Mutations in a minibinder directed at a bacterial DUF4822 domain-containing protein

The binder covers a surface of strands, loops and a short helical stretch on a bacterial DUF4822 domain-containing protein, where nonpolar side chains lie among polar and charged ones. No binding measurements enter this account; every structure and effect is predicted.

The target sequence is: MKLKPIVAAVFALSTMMAFTAQANSTAKVEASAAVAKKLNAYEDIMVDKIWVTTEALDQDKKNVDPTNENVANFFGLAEYYPDGTFKMTTLDGKPKMQGDWSFSDDGKSRSITAKNDKGEVLFTRVVENVTVTPEEYTYRIYPAQDDKTKYFDIVHQVKK

The starting minibinder, 71 residues long, is: QPPLSPKEIEARLEQLMKVAKSVPDKKNKKKAIKKISEVFDRFKADPNSVSSKEIQNLEYDAYQHFFNPGP

This is the structural model for those sequences.
């Protein structure tokens, strides 16, 4: 009898979960999924860190003054948690935003679901990721939707 | 994408106002409420004066600039 490698891997996991708990594990997985999520490789880079916005660069790679109205709201601290939640604060630690986060499977986009203090969804937002490394997280914003030639790269470093 | 109906435009303006009122920074909150109110008031006076494109642009500007979008 030939066992395929996929069947052998699934056998170890799914025999224990799928057999006795298909109804139970659906209920348990739904309750547990509110707490535990599987992260993709790009999301793994983001967790267990405090990300600090250190600079903004324009399309010519020139530094933009942090008080410039196009970039000022992006300066702050961000923490991304393994449970799929995030918290964002000002540079001096005041609350800014919280909610749910994810990266696309290819790491090219970040999606957030912003929530108020009561956990109600306010909006979702997607940004284009430029750099996702253990030391630098950078995404790109476009001040005008119909002009992709003007943009700002919002550079984050890990707070030591 | 199909054009938004007047009811859909109204719902989006209501959502934008809801978000604007929850913006923590007082200066950004006032700016957001003012910008959205100007469009919403025009919509109430004449729903045909506000296009789907205008709503899409307003939503884009809000999320990029005045809804406290980062870090």

The binder's first helix lies against target Leu122, its third reaches target Arg125 and Tyr142, and its tail ends near target Met88. Each candidate carries binder mutations made on the baseline, the best design so far, and is compared with it.

The Asn68Phe/Pro71Asp mutations are predicted to compromise affinity for the target. In the baseline, Asn68 hydrogen-bonds to target Lys96, and Pro71 rests on target Gly76, Leu77, Ala78 and Met88. The candidate has no reliable docked structure. Phenylalanine cannot make asparagine's side-chain bonds, and aspartate brings charge to a largely nonpolar patch, so either could be responsible.

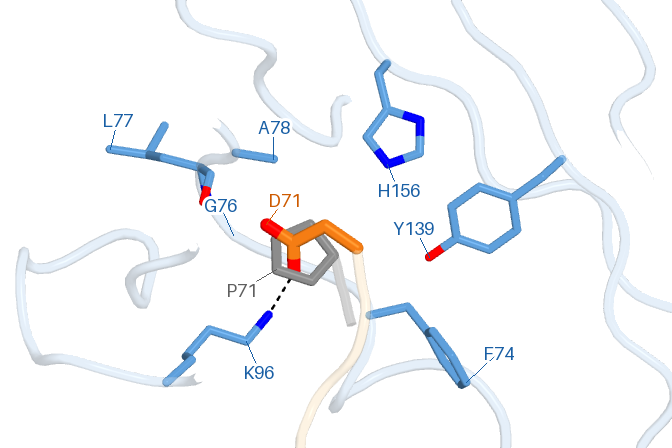
Pro71Asp near target Gly76, Leu77 and Ala78, with the old side chain gray, the new one orange and target residues blue. Dashes in these pictures mark polar contacts in a single prediction; a bond that most other predictions lack is treated as absent in the text.

Relative to the baseline, Tyr60Arg/Tyr63Val/Gly70Ala leaves the predicted interaction about as strong. Arg60 still touches target Gln145 but loses tyrosine's hydrogen bond to the backbone of target Tyr142, which binder Gln64 picks up as the binder shifts. Val63 meets target Phe123 and Arg125, while Ala70 trades a backbone bond with target Lys96 for one with Tyr139. Gains and losses appear to cancel, and the baseline stands.

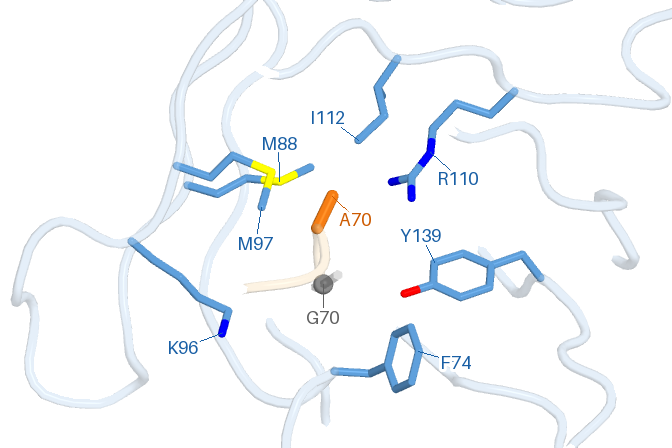
Gly70Ala near target Met88, Lys96 and Tyr139.

Between the baseline and the Gln56Glu/Phe66Trp/Phe67Val candidate, the better predicted binder is the baseline. The original residues only graze the target, at Gln145, Asn73 and Met97/Phe123 respectively, and the candidate's placement is uncertain. Such light contacts do not explain the decline.

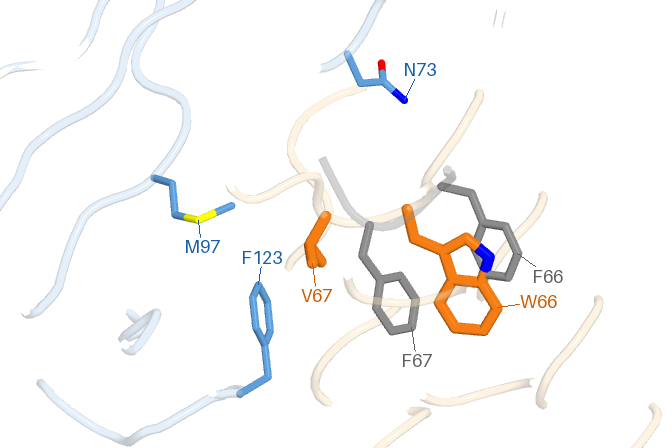
Phe66Trp and Phe67Val near target Asn73, Met97 and Phe123.

The Tyr60Met/Tyr63Asp/Pro71Trp mutations severely compromise predicted affinity, and no dependable complex emerges. They remove the aromatic rings that lie against target Tyr142 and Phe123. Aspartate is a poor partner for a phenyl ring, and tryptophan may be too bulky for the site proline fills, although the effects cannot be separated.

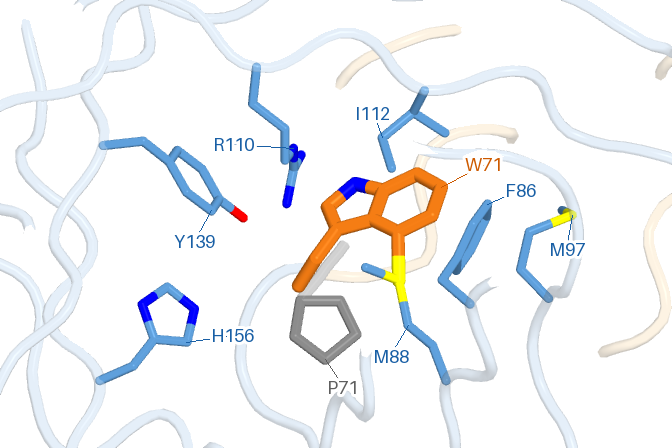
Pro71Trp near target Met88, Arg110 and Tyr139.

Compared with the baseline, Tyr60Thr/His65Leu makes the predicted interaction weaker. The binding mode is unresolved, but threonine is probably too short to reproduce tyrosine's contacts with target Tyr142, Ala144 and Gln145. Leucine also puts a purely nonpolar side chain where histidine meets target Asn70 and Pro143.

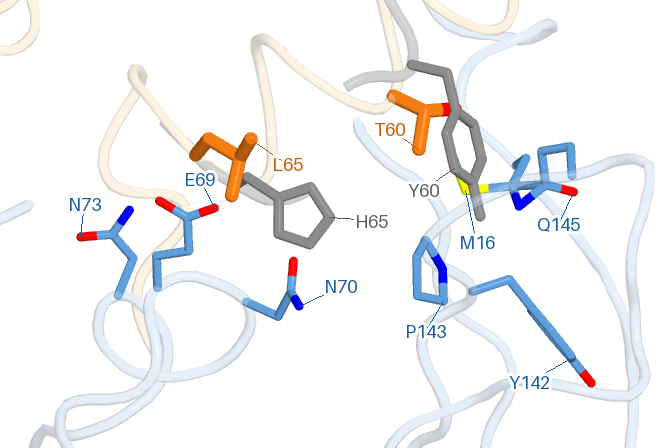
Tyr60Thr and His65Leu near target Asn70, Tyr142 and Pro143.

Of the baseline and Tyr60Phe/Phe67Ile, the baseline is expected to bind better. Phe60 stays against target Ala144 and Gln145 but, lacking a hydroxyl, loses the bond to the backbone of target Tyr142. Ile67 only brushes target Phe123, and the salt bridge from binder Lys31 to target Glu69 disappears. The missing hydroxyl plausibly contributes, though it is not tested alone.

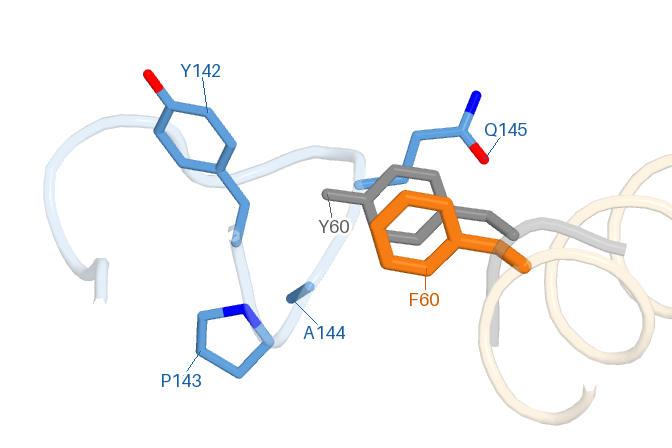
Tyr60Phe near target Tyr142, Ala144 and Gln145.

The Val19Leu/Phe66Asp/Pro71Lys mutations sharply reduce predicted affinity. Leucine enlarges a residue already in contact with target Leu122 and Phe123, aspartate replaces a ring at the edge of the interface, and lysine places a long, charged chain at the tip of the tail. With no trustworthy model of the complex, crowding and misplaced charge remain conjectures.

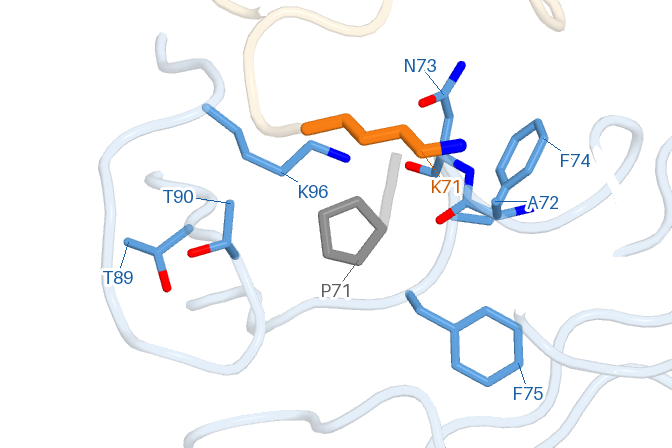
Pro71Lys, overlaid on the baseline pose, near target Asn73, Phe74 and Lys96.

Relative to the baseline, Tyr60Arg/Gly70Trp/Pro71Arg makes the predicted interaction much weaker, and the binder finds no clear placement. Because Arg60 appeared earlier in a neutral candidate, the tail is the likelier cause. Two large side chains replace compact residues whose backbones bond to target Lys96, Arg110 and Tyr139, all in a region that already carries positive charge.

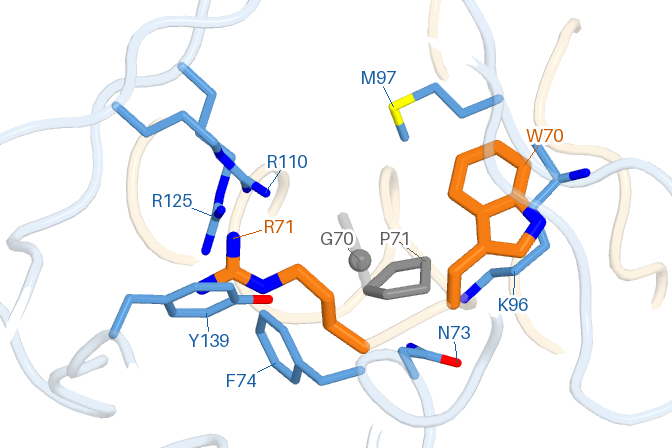
Gly70Trp and Pro71Arg, overlaid on the baseline pose, near target Lys96, Arg110 and Tyr139.

Between the baseline and Phe67Tyr/Pro71Ala, the better predicted binder is the candidate. Ala71 keeps the contacts with target Gly76 and Met88 and the backbone bonds to Arg110 and Tyr139, while giving up Leu77 and Ala78. Tyr67 has no persistent partner. Binder Lys18 gains a salt bridge to target Glu120, but binder Lys31 loses its own, and binder Gln64 no longer bonds to target Arg125. The contacts do not clearly account for the gain. Both mutations enter the baseline.

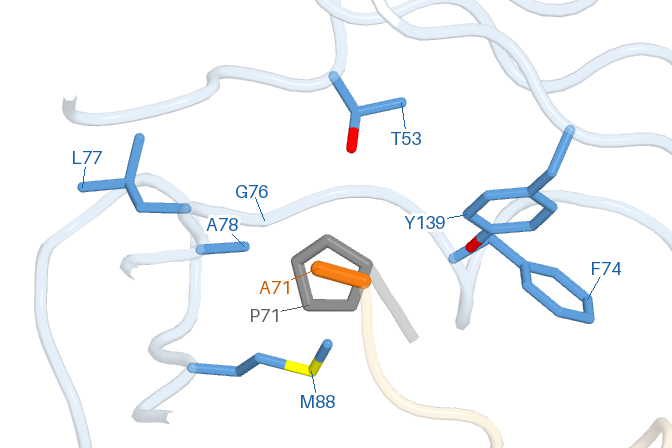
Pro71Ala near target Gly76, Met88 and Tyr139.

The His65Tyr/Gly70His/Ala71Val mutations lower predicted affinity, despite broader contact. Tyr65 extends to target Ile141 and Tyr142, and His70 hydrogen-bonds to target Arg110, Arg125 and Tyr139, where glycine made only glancing contacts. Val71 reaches target Leu77 and Ala78 but loses the backbone bond to Tyr139, and binder Tyr63 loses its bond to target Arg125. The added bulk may displace the backbone from a better position.

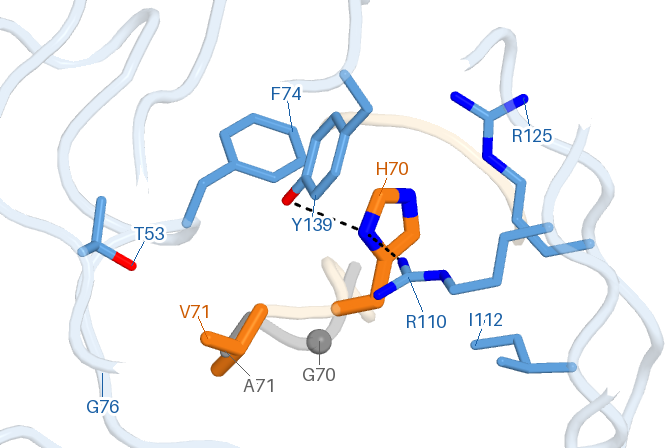
Gly70His and Ala71Val near target Arg110, Arg125 and Tyr139.

Against the baseline, Pro24Leu/Tyr63Phe/Asn68Gly/Gly70Pro makes the predicted interaction weaker. Leu24 contacts target Pro95 instead of Lys96, Phe63 preserves tyrosine's interactions with target Phe123 and Arg125, and Gly68 remains peripheral. Pro70 settles on target Met88 and Met97, while binder His65 no longer rests on target Asn70. Proline may restrict the tail unfavorably, but the contacts identify no clear cause.

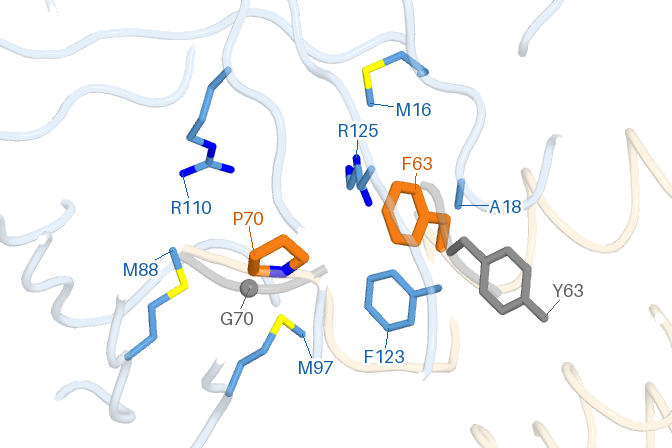
Tyr63Phe and Gly70Pro near target Met88, Met97, Phe123 and Arg125.

Of the baseline and Gln15Lys/Val19Ile/Asn68Arg/Ala71Val, the baseline is by far the better predicted binder. The candidate's docking is unreliable. Its mutations alter both Gln15, which bonds to the backbone of target Leu122, and Val19, which lies against that residue. They also add positive charge near target Lys96 and enlarge the terminal side chain, leaving several possible causes.

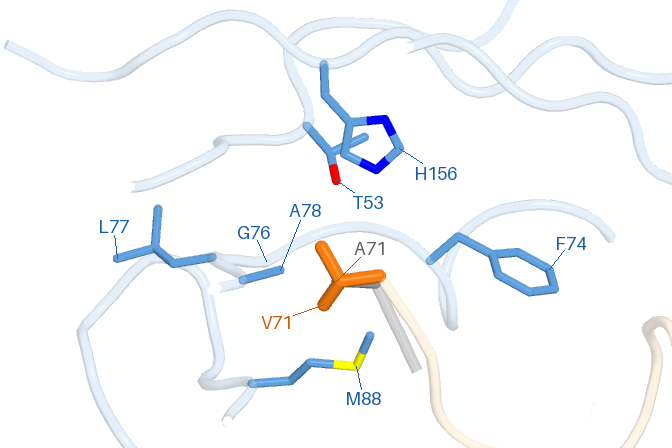
Ala71Val near target Gly76, Leu77, Ala78 and Met88.

The Tyr60Thr/Gln64Glu/Phe66Trp/Asn68Gln mutations greatly compromise predicted affinity. Threonine again removes the ring and hydroxyl that engage the target loop around Tyr142, and tryptophan enlarges a residue whose backbone bonds to target Asn73. Gln68 lengthens a marginal side chain. Glu64 could in principle pair with target Arg125, but no credible complex is available to show this.

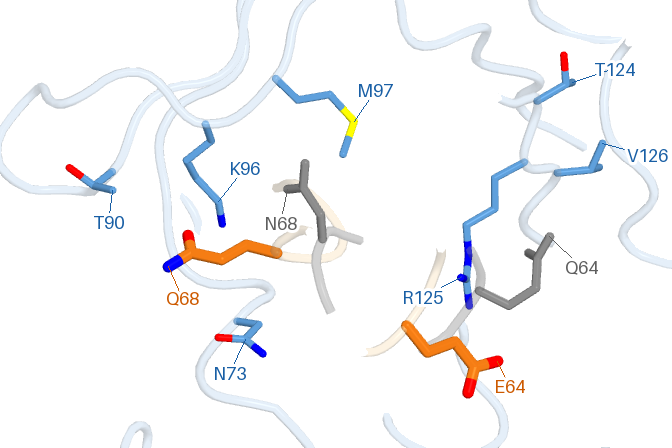
Gln64Glu and Asn68Gln near target Lys96, Met97 and Arg125.

Relative to the baseline, Gln15Tyr/Asn28Phe/Ala71Arg makes the predicted interaction far weaker, with no well-defined binding mode. Aromatic rings replace the amides that hydrogen-bond to target Leu122 and Asn73. Arginine also takes alanine's place against target Gly76 and Met88, and the result is consistent with that site disfavoring large or charged residues.

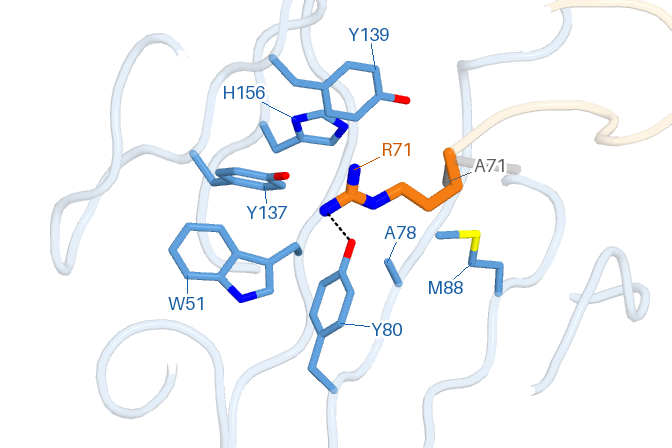
Ala71Arg near target Ala78, Met88 and Tyr139.

Between the baseline and Pro24Lys/Ile55Leu/Tyr63Val/Pro69Gly, the candidate is expected to bind better. The binder shifts, and Lys24 now touches target Pro95 as well as Lys96. Val63 gives up a backbone bond to target Arg125 but rests on Phe11, Phe123 and Arg125. Gly69 replaces proline's contacts with a backbone bond to target Asn73, and position 55 stays off the interface. Binder Gln64 gains target Asn73 and Phe74, and binder Lys53 pairs with target Asp146. Smaller side chains may permit this seating, although Val63 also appeared in a neutral candidate. All four mutations are carried forward.

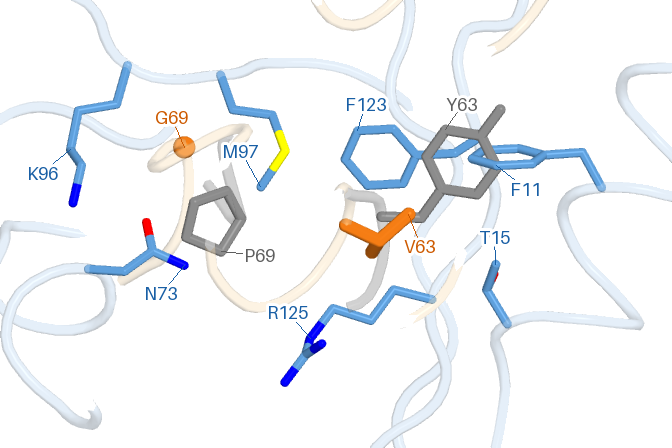
Tyr63Val and Pro69Gly near target Phe11, Asn73, Phe123 and Arg125, with the previous binder overlaid on the new pose.

The Lys53Glu/Glu59Asp/Gly70Ser mutations cause a large loss of predicted affinity. Charge reversal removes the salt bridge to target Asp146, and the shorter Asp59 no longer reaches target Phe11. Ser70 touches target Met88 but lacks glycine's backbone bonds to Asn73 and Lys96. As the binder moves, Val19, Ser22 and Lys24 lose target Phe123, Leu122 and Pro95 respectively, suggesting a disturbance across the interface.

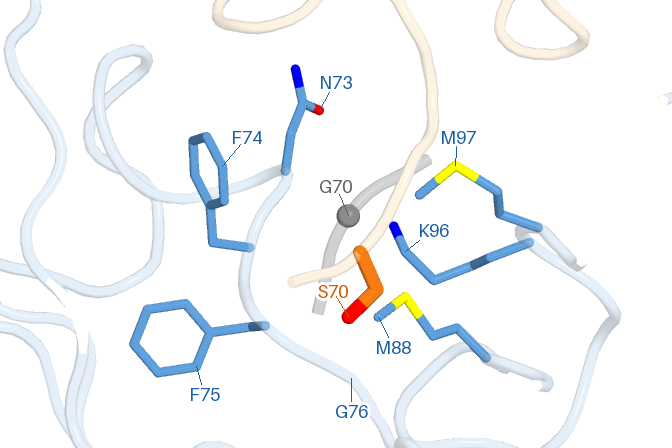
Gly70Ser near target Asn73, Met88 and Lys96.

Compared with the baseline, Ser22Asn/Gln56Leu/His65Lys makes the predicted interaction stronger. Lys65 exchanges histidine's bond to the backbone of target Pro143 for a salt bridge to Glu69 and a hydrogen bond to Asn70. Asn22 keeps serine's contact with target Leu122, and Leu56 makes no lasting contact. The charge pairing at position 65 is the most plausible contributor, though it is not isolated. The bridge from binder Lys53 to target Asp146 is lost, so it appears dispensable. These mutations are retained.

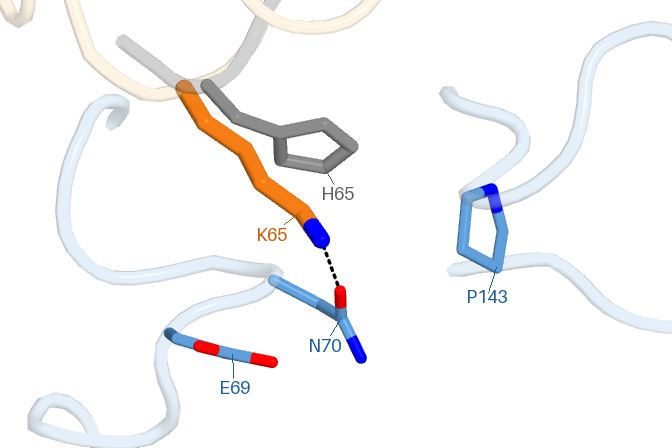
His65Lys near target Glu69, Asn70 and Pro143.

This candidate is the best overall, with a confidently modelled interface and far better predicted binding than the starting design. Its sequence is: QPPLSPKEIEARLEQLMKVAKNVKDKKNKKKAIKKISEVFDRFKADPNSVSSKELLNLEYDAVQKFYNGGA

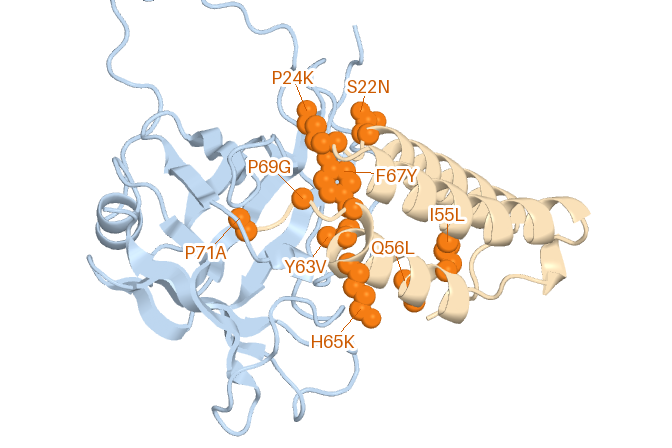
The final complex, with the target pale blue, the binder pale orange and side chains that differ from the start as orange spheres.

The predictions favor a binder that combines nonpolar contact around target Phe11, Leu122 and Phe123 with a compact tail. Binder Val19, Val63 and Tyr67 supply that contact in the final model, and Gln15 bonds to the backbone of target Leu122. Tyrosine suits position 60, offering a ring for target Ala144 and Gln145 and a hydroxyl for the backbone of Tyr142, while Gln64 bonds to target Tyr142 and Arg125. Lysines at binder positions 18, 24 and 65 complement target Glu120, Asp117 and Glu69.

In the tail, the predictions favor glycine at positions 69 and 70 and alanine at 71, which bond through their backbones to target Asn73, Lys96, Tyr139 and His156. They disfavor bulky or charged residues at 71, anything larger than alanine at 70, and replacement of Phe66 or Asn68. Since every candidate combines mutations, these preferences are inferences from recurring patterns rather than the effects of single residues.